Student: What is the target, and where does the binder sit on it?

Tutor: It is a DUF86 domain-containing protein from the bacterial candidate phyla. The site combines a loop near its N-terminus with a helical surface, both bearing aromatic and basic side chains. All the structures and binding effects here are computed from modelled interfaces, not measured.

Student: The target sequence is: MFLGLFGGNKSSERGRRATTGFLKPYDKARITSEWGRIEQLVSAGSPSAIKEAVLAADKLLDYALAQISSGETMGERLKNSFSAFPRDVYQGLWDAHKARNAMVHEINYDLSVLMAKEVLGKFKRGFMALGASLSN

The starting design, a 70-residue minibinder, is: SIEDNTELFYDGDGPPTEKGWAKIDIFEQYQDHLAEIDALYEETGDAEAREQAKAILDAAYYEAMAAIDQ

The two are predicted to dock like this:
């Protein structure tokens, strides 16, 4: 009797679904502005500026998630926002958040400039998926 | 309730597992089916039919979840 109510596995090709809230134009504009500041830190190029950029991007993601999902912590909000992103973008956001956590918490973790730029790219794709206009 | 239990898609702090993604697909289909049930209720006003349809849907959801965990 229950066969056929649920289709096959489509998780690898899913697009954005409207089961979470949406960013308001003000929130999108704030994300665009703050991303500009993050890009300036990257252009400065020092290890400390790159680390600051990653921290700022993670905080900006937490801000964005707070507008569209529930949760007491960023981890909870990120879990509750799976429907807001394509699968590959969402997995990238998890990877980026975990890299930021490792950078902050692990004594021997050293985030290279190349790795940090890859992490920032993952955050950027997340913000673009939420509808923010970000320059190249 | 079903709508509140999204922790089962994850293994700790991290992205959904492969089983987690399969469960997300079932959960999203459940939500679509529930919306269809509620839309029909708005048309008919038949609360008994809604209750019966939801009970069938909930049972199918738990069976599908158990099958993924098997």
């Amino acid at each position: 009797m229950f066969l056929g109510l649920f289709g096959g596995n489509k998780s690898s090709e899913r697009g954005r679904r409207a089961t979470t809230g949406f960013l308001k134009p003000y929130d999108k504009a704030r994300i665009t502005s703050e991303w500009g500041r993050i890009e300036q830190l990257v252009s400065a190029g020092s290890p400390s500026a790159i680390k600051e950029a990653v921290l700022a991007a993670d905080k900006l993601l937490d801000y964005a998630l707070a507008q569209i999902s529930s949760g007491e912590t960023m981890g909870e909000r990120l879990k509750n926002s799976f429907s807001a992103f394509p699968r590959d973008v969402y997995q990238g956001l998890w990877d980026a958040h975990k890299a930021r956590n490792a950078m902050v918490h692990e004594i021997n973790y050293d985030l290279s400039v190349l790795m940090a730029k890859e992490v920032l790219g993952k955050f950027k794709r997340g913000f673009m998926a939420l509808g923010a206009s970000l320059s190249n | 309730s079903i709508e509140d239990n999204t922790e089962l898609f994850y293994d700790g702090d991290g992205p959904p597992t492969e089983k987690g993604w399969a469960k997300i697909d079932i959960f999203e289909q459940y939500q679509d089916h529930l919306a269809e049930i509620d839309a029909l209720y708005e048309e008919t006003g038949d609360a008994e039919a809604r209750e019966q349809a939801k009970a069938i849907l909930d049972a199918a959801y738990y069976e599908a979840m158990a099958a993924i965990d098997q």

How do they meet?

Tutor: The binder's opening loop and the start of helix 1 lie against target Lys79, Phe82, Arg87, Tyr90, Gln91 and Trp94. Helix 1 also runs past target Arg14 and Arg17, and both binder helices meet the patch formed by target Phe2, Leu5 and Phe6.

Student: The first trial combines D13N in the binder's loop with E18I and E28H in helix 1. What happens?

Tutor: Predicted binding is reduced. The original acids all form salt bridges: Asp13 with target Lys79, Glu18 with Arg87, and Glu28 with Arg14 and Arg17. The variant has no reliable pose, and we cannot tell which replacement is responsible.

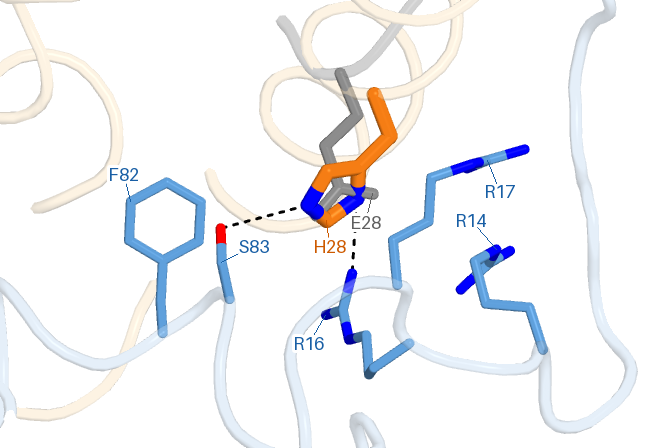
E28H beside target Arg14, Arg16, Arg17, Phe82 and Ser83, with the old side chain gray, the new one orange and target residues blue. Only one of the repeated predictions is pictured each time, with dashes for its possible hydrogen bonds; some don't hold up in repeat predictions, and the text doesn't count them.

Student: What about F9K and D13E, both in the loop?

Tutor: Predicted affinity falls. Binder Phe9 rests on target Phe82, and lysine is a poor substitute for that ring. Glutamate keeps the charge Asp13 offers target Lys79, but with a longer reach. Either could matter, since the variant cannot be placed with confidence.

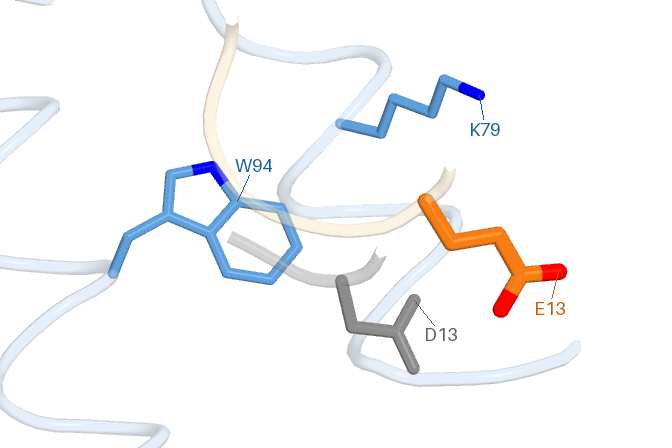
D13E with target Lys79 and Trp94.

Student: And E28K alone, in helix 1?

Tutor: Predicted binding is improved, making this the best design so far. Position 28 gives up its salt bridges to target Arg14 and Arg17, and the lysine lies against target Gly15. Arg17 now meets binder Thr6, Phe27 and the backbone of Glu3. I infer that releasing this arginine lets it settle into a better arrangement.

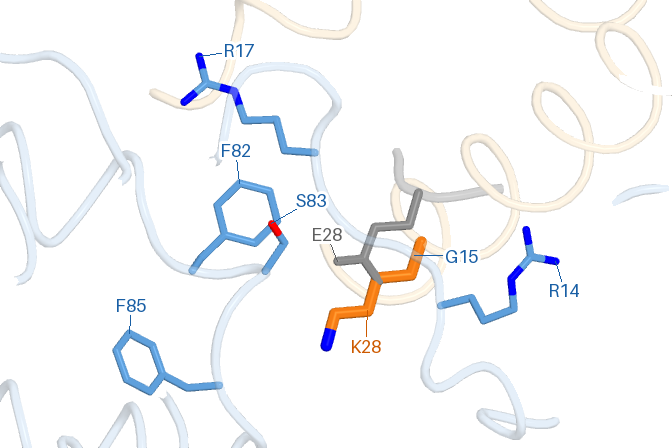
E28K among target Arg14, Gly15, Arg17, Phe82, Ser83 and Phe85.

Student: With Lys28 kept, what do T6V and Y10F in the loop and W21Y in helix 1 do?

Tutor: Predicted affinity rises, and all three carry forward. Val6 keeps threonine's contact with target Phe82, but loses Arg17 and a hydrogen bond to Asn80. Phe10 gives up tyrosine's hydrogen bonds to target Tyr90 and the Lys79 backbone, and nestles against Lys79, Tyr90 and Trp94. Tyr21, like the tryptophan, lies on target Arg87 and Tyr90, and it adds a hydrogen bond to Gln91.

Elsewhere, binder Asp32 pairs with Arg17, while the contacts just gained by Glu3, Phe27 and Lys28 disappear. Better aromatic packing and the new hydrogen bond are plausible reasons for the gain, but no single replacement can take the credit.

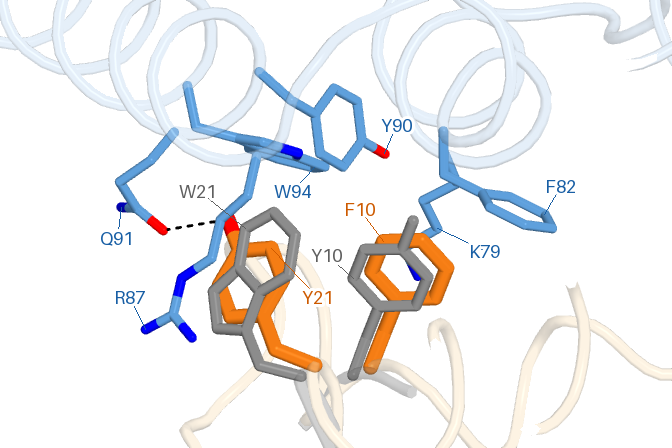
Y10F and W21Y with target Lys79, Phe82, Arg87, Tyr90, Gln91 and Trp94.

Student: How does H33V, further along helix 1, fare?

Tutor: Predicted binding is essentially unchanged, so His33 stays. It touches target Leu5 and Phe6 and hydrogen bonds to the Leu5 backbone. Valine retains only the packing on Leu5, suggesting that the rest is dispensable.

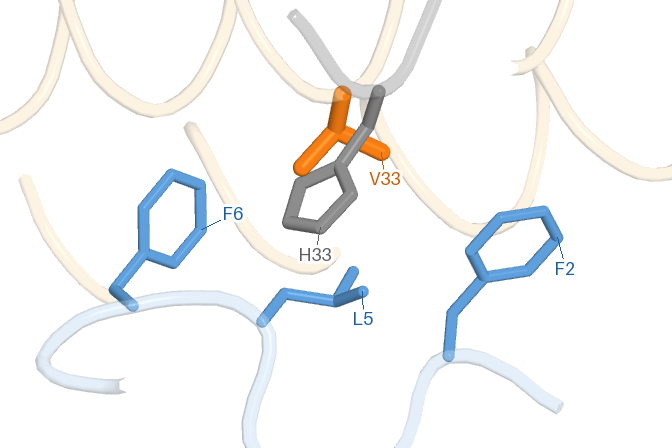
H33V near target Phe2, Leu5 and Phe6.

Student: What does V6W do in the binder's loop?

Tutor: Predicted affinity decreases sharply. Valine sits against target Phe82, whereas the tryptophan variant has no dependable pose. Threonine and valine both fit here, so the large indole probably needs more room than there is.

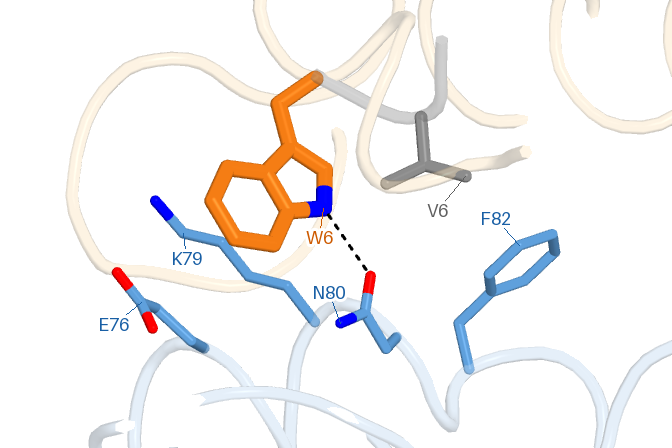
V6W near target Glu76, Lys79, Asn80 and Phe82.

Student: And I26V in helix 1?

Tutor: Predicted affinity stays about the same, and the replacement is not kept. Both side chains lie on target Phe6, which binder Ala60 now also reaches. Isoleucine's extra carbon seems to add little.

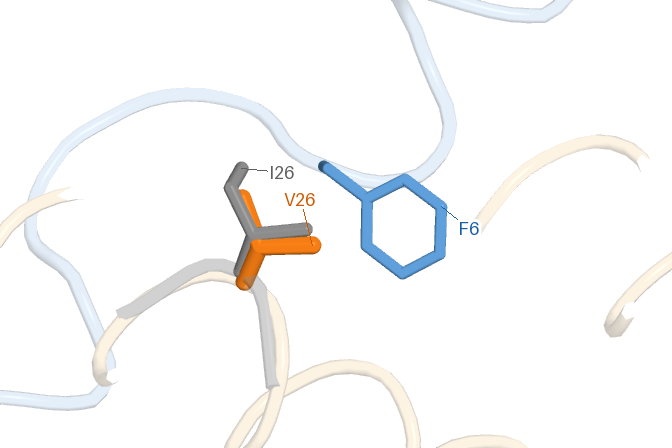
I26V beside target Phe6.

Student: What about E7R in the loop with Y61R in helix 2?

Tutor: Predicted binding is much as before, so neither is adopted. Binder Glu7 pairs with target Lys79, while Arg7 finds no lasting partner. Arg61 rests on target Phe6 as the tyrosine does, presumably through its hydrocarbon stem. Binder Lys28 gains target Phe82, and Asp32 loses its salt bridge to Arg17. These changes may be minor, or may cancel.

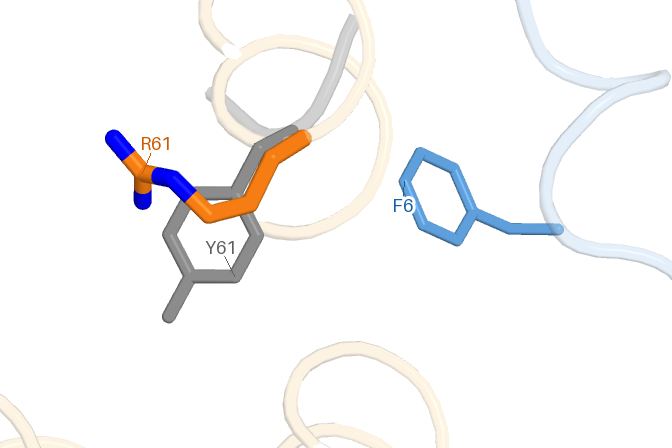
Y61R beside target Phe6.

Student: Suppose the loop takes D13S and P16A?

Tutor: The pair is predicted to diminish binding greatly, and leaves no trustworthy pose. In the best design so far, Asp13 only grazes target Lys79 and Trp94, while Pro16 lies on Tyr90. Losing proline could cost both packing and loop rigidity, but Asp13 might also shape the loop.

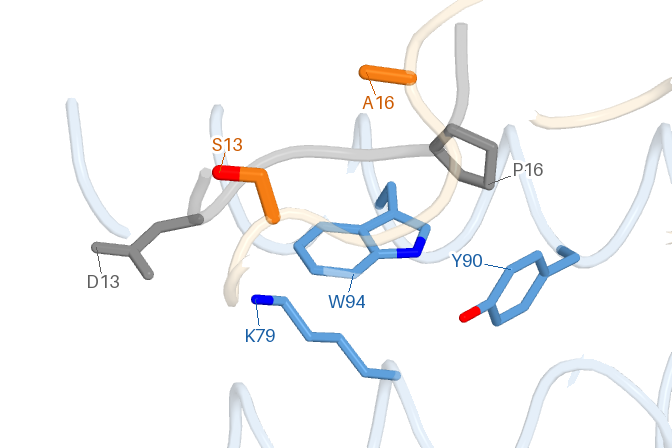
D13S and P16A, with the variant laid onto the earlier design's pose, near target Lys79, Tyr90 and Trp94.

Student: How about A59S and E63D in helix 2?

Tutor: Predicted affinity is about level, and both are set aside. Ala59 brushes target Phe2 and Glu63 lies against Met1, whereas neither serine nor the shorter aspartate holds a contact. This edge of the interface appears to contribute little.

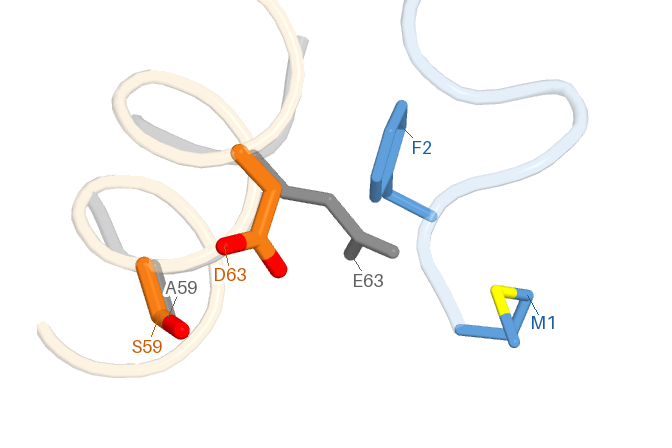
E63D and A59S near target Met1 and Phe2.

Student: What follows from G14V in the loop, with Y21N and I26Y in helix 1?

Tutor: Predicted affinity falls steeply, and no convincing pose emerges. Binder Gly14 skims target Trp94, and valine restricts its backbone. Asparagine lacks the ring that Tyr21 lays on target Arg87 and Tyr90, and may not reach Gln91. Tyrosine at 26 could crowd target Phe6. Any of these might explain the loss.

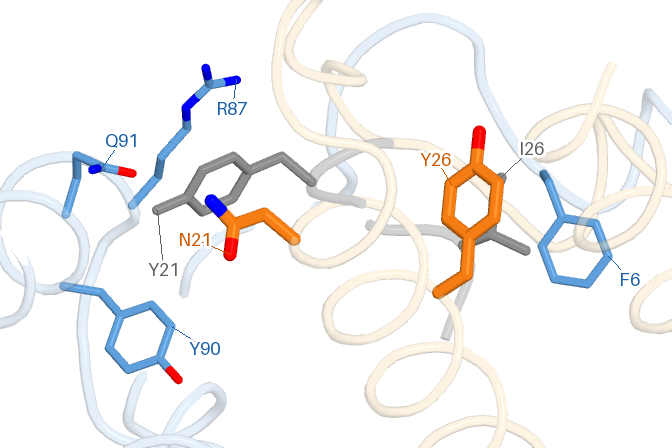
Y21N and I26Y, with the variant laid onto the earlier design's pose, near target Phe6, Arg87, Tyr90 and Gln91.

Student: And I26V together with D32A, both in helix 1?

Tutor: Predicted affinity increases, and both enter the best design so far. Val26 still sits on target Phe6. Ala32 gives up aspartate's salt bridge to target Arg17 and just brushes Arg14. Binder Phe27 regains Arg17, while Lys28 and Gln31 meet target Gly15.

Since I26V alone makes little difference, D32A is the likely driver, though the two may cooperate. As with E28K, removing an acid seems to let this arginine-rich loop pack more favorably.

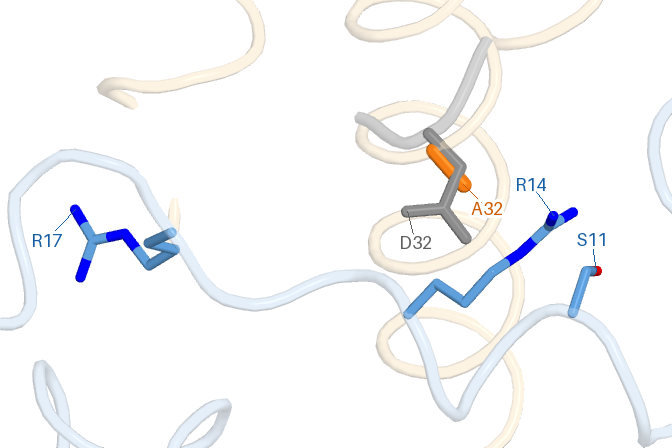
D32A near target Ser11, Arg14 and Arg17.

Student: What is the effect of F10Q in the binder's loop?

Tutor: Predicted binding is greatly reduced. Phe10 spans target Lys79, Tyr90 and Trp94. Glutamine keeps Lys79 and hydrogen bonds to Tyr90, but no longer reaches Trp94. The binder also loses the contacts of Glu7 with Lys79, Phe27 with Arg17, and Lys28 with Gly15. A hydrogen bond apparently cannot stand in for the ring that both phenylalanine and the original tyrosine supply.

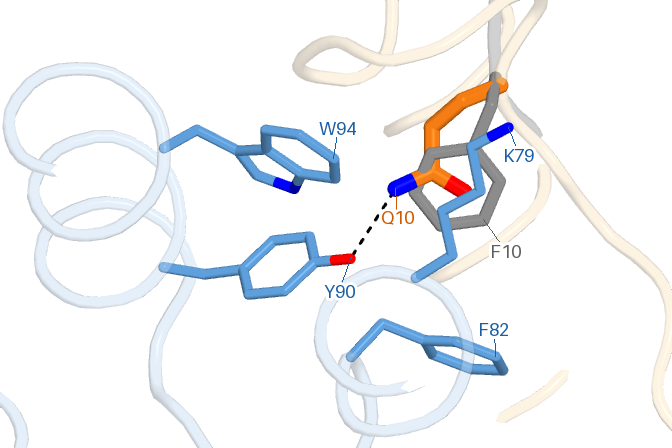
F10Q among target Lys79, Phe82, Tyr90 and Trp94.

Student: And E36I in helix 1?

Tutor: Predicted affinity decreases. Neither side chain touches the target consistently, yet binder Gln31 loses target Gly15, and Leu57 and Tyr61 lose target Phe6. The effect looks indirect, and the contacts do not reveal its cause.

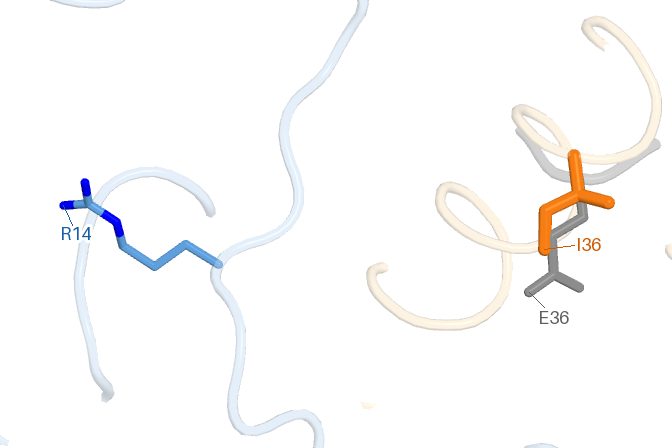
E36I with target Arg14.

Student: What about L8E in the loop?

Tutor: It is predicted to boost binding, and is kept. Neither leucine nor glutamate has a persistent target contact. However, binder Phe10 gains target Phe82, and Gln31 lies on Arg17 while hydrogen bonding to the Arg16 backbone. Glutamate may favor a better loop shape or suit the basic site from a distance, but that is conjecture.

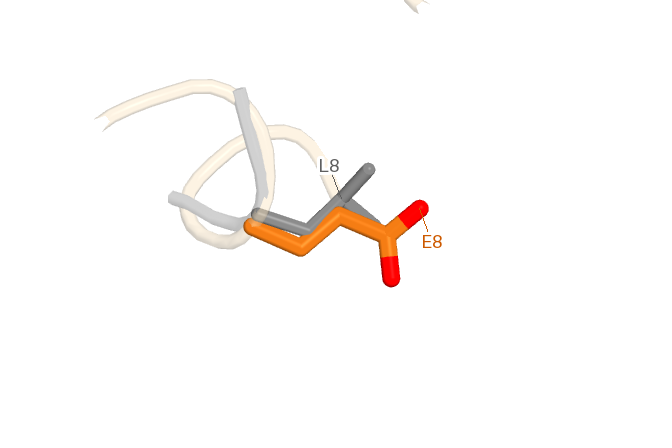
L8E, with no target residue close enough to be drawn.

Student: How does Q29W in helix 1 fare?

Tutor: Predicted binding is reduced. Gln29 lies on target Phe6 and hydrogen bonds to the Gly8 backbone, while tryptophan keeps no stable contact. The pose shifts, and binder Val6 loses target Arg17, Phe10 loses Phe82, and Val26 loses Phe6. The bulky ring probably cannot fit where glutamine does.

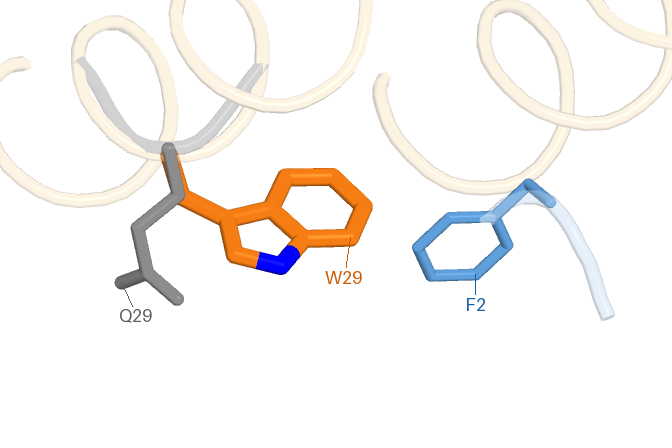
Q29W, with the old binder laid onto the new pose, near target Phe2.

Student: Which design is best overall?

Tutor: The one carrying T6V, L8E, Y10F, W21Y, I26V, E28K and D32A. Its predicted binding is greatly improved over the start, and its interface is modelled with confidence.

Its sequence is: SIEDNVEEFFDGDGPPTEKGYAKIDVFKQYQAHLAEIDALYEETGDAEAREQAKAILDAAYYEAMAAIDQ

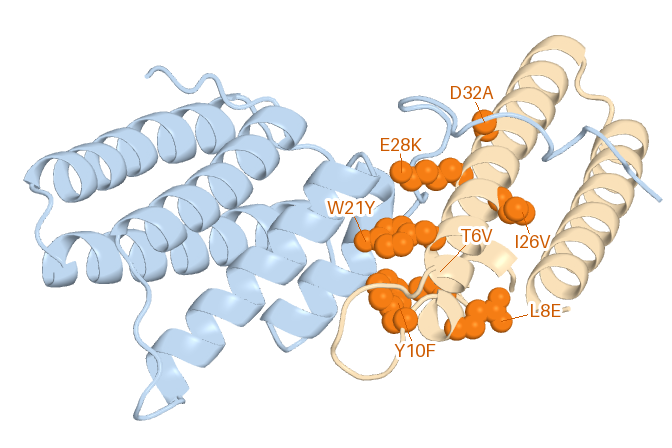
The whole final complex, with the target pale blue, the binder pale orange and the side chains that differ from the start as orange spheres.

Student: So what does this target want from a binder?

Tutor: The predictions favor an aromatic ring at binder position 10, against target Lys79, Phe82, Tyr90 and Trp94, and a compact side chain at 6, beside Phe82. Phe9, Pro16, Glu18 and Tyr21 also cover this helical surface, although the evidence for each comes from combined replacements.

At target Phe6, they favor a modest hydrophobic side chain at binder position 26, and a glutamine at 29 that also reaches the target backbone. Along target Arg14 to Arg17, they prefer binder Lys28 and Ala32 to acids, with Phe27 and Gln31 packing on Arg17. Away from direct contact, they favor glutamate at 8 and 36, while the replacements at 7, 33, 59, 61 and 63 are tolerated.

Avoid tryptophan at 6 or 29, trading the ring at 10 for a polar side chain, and assuming that every target arginine needs an acidic partner.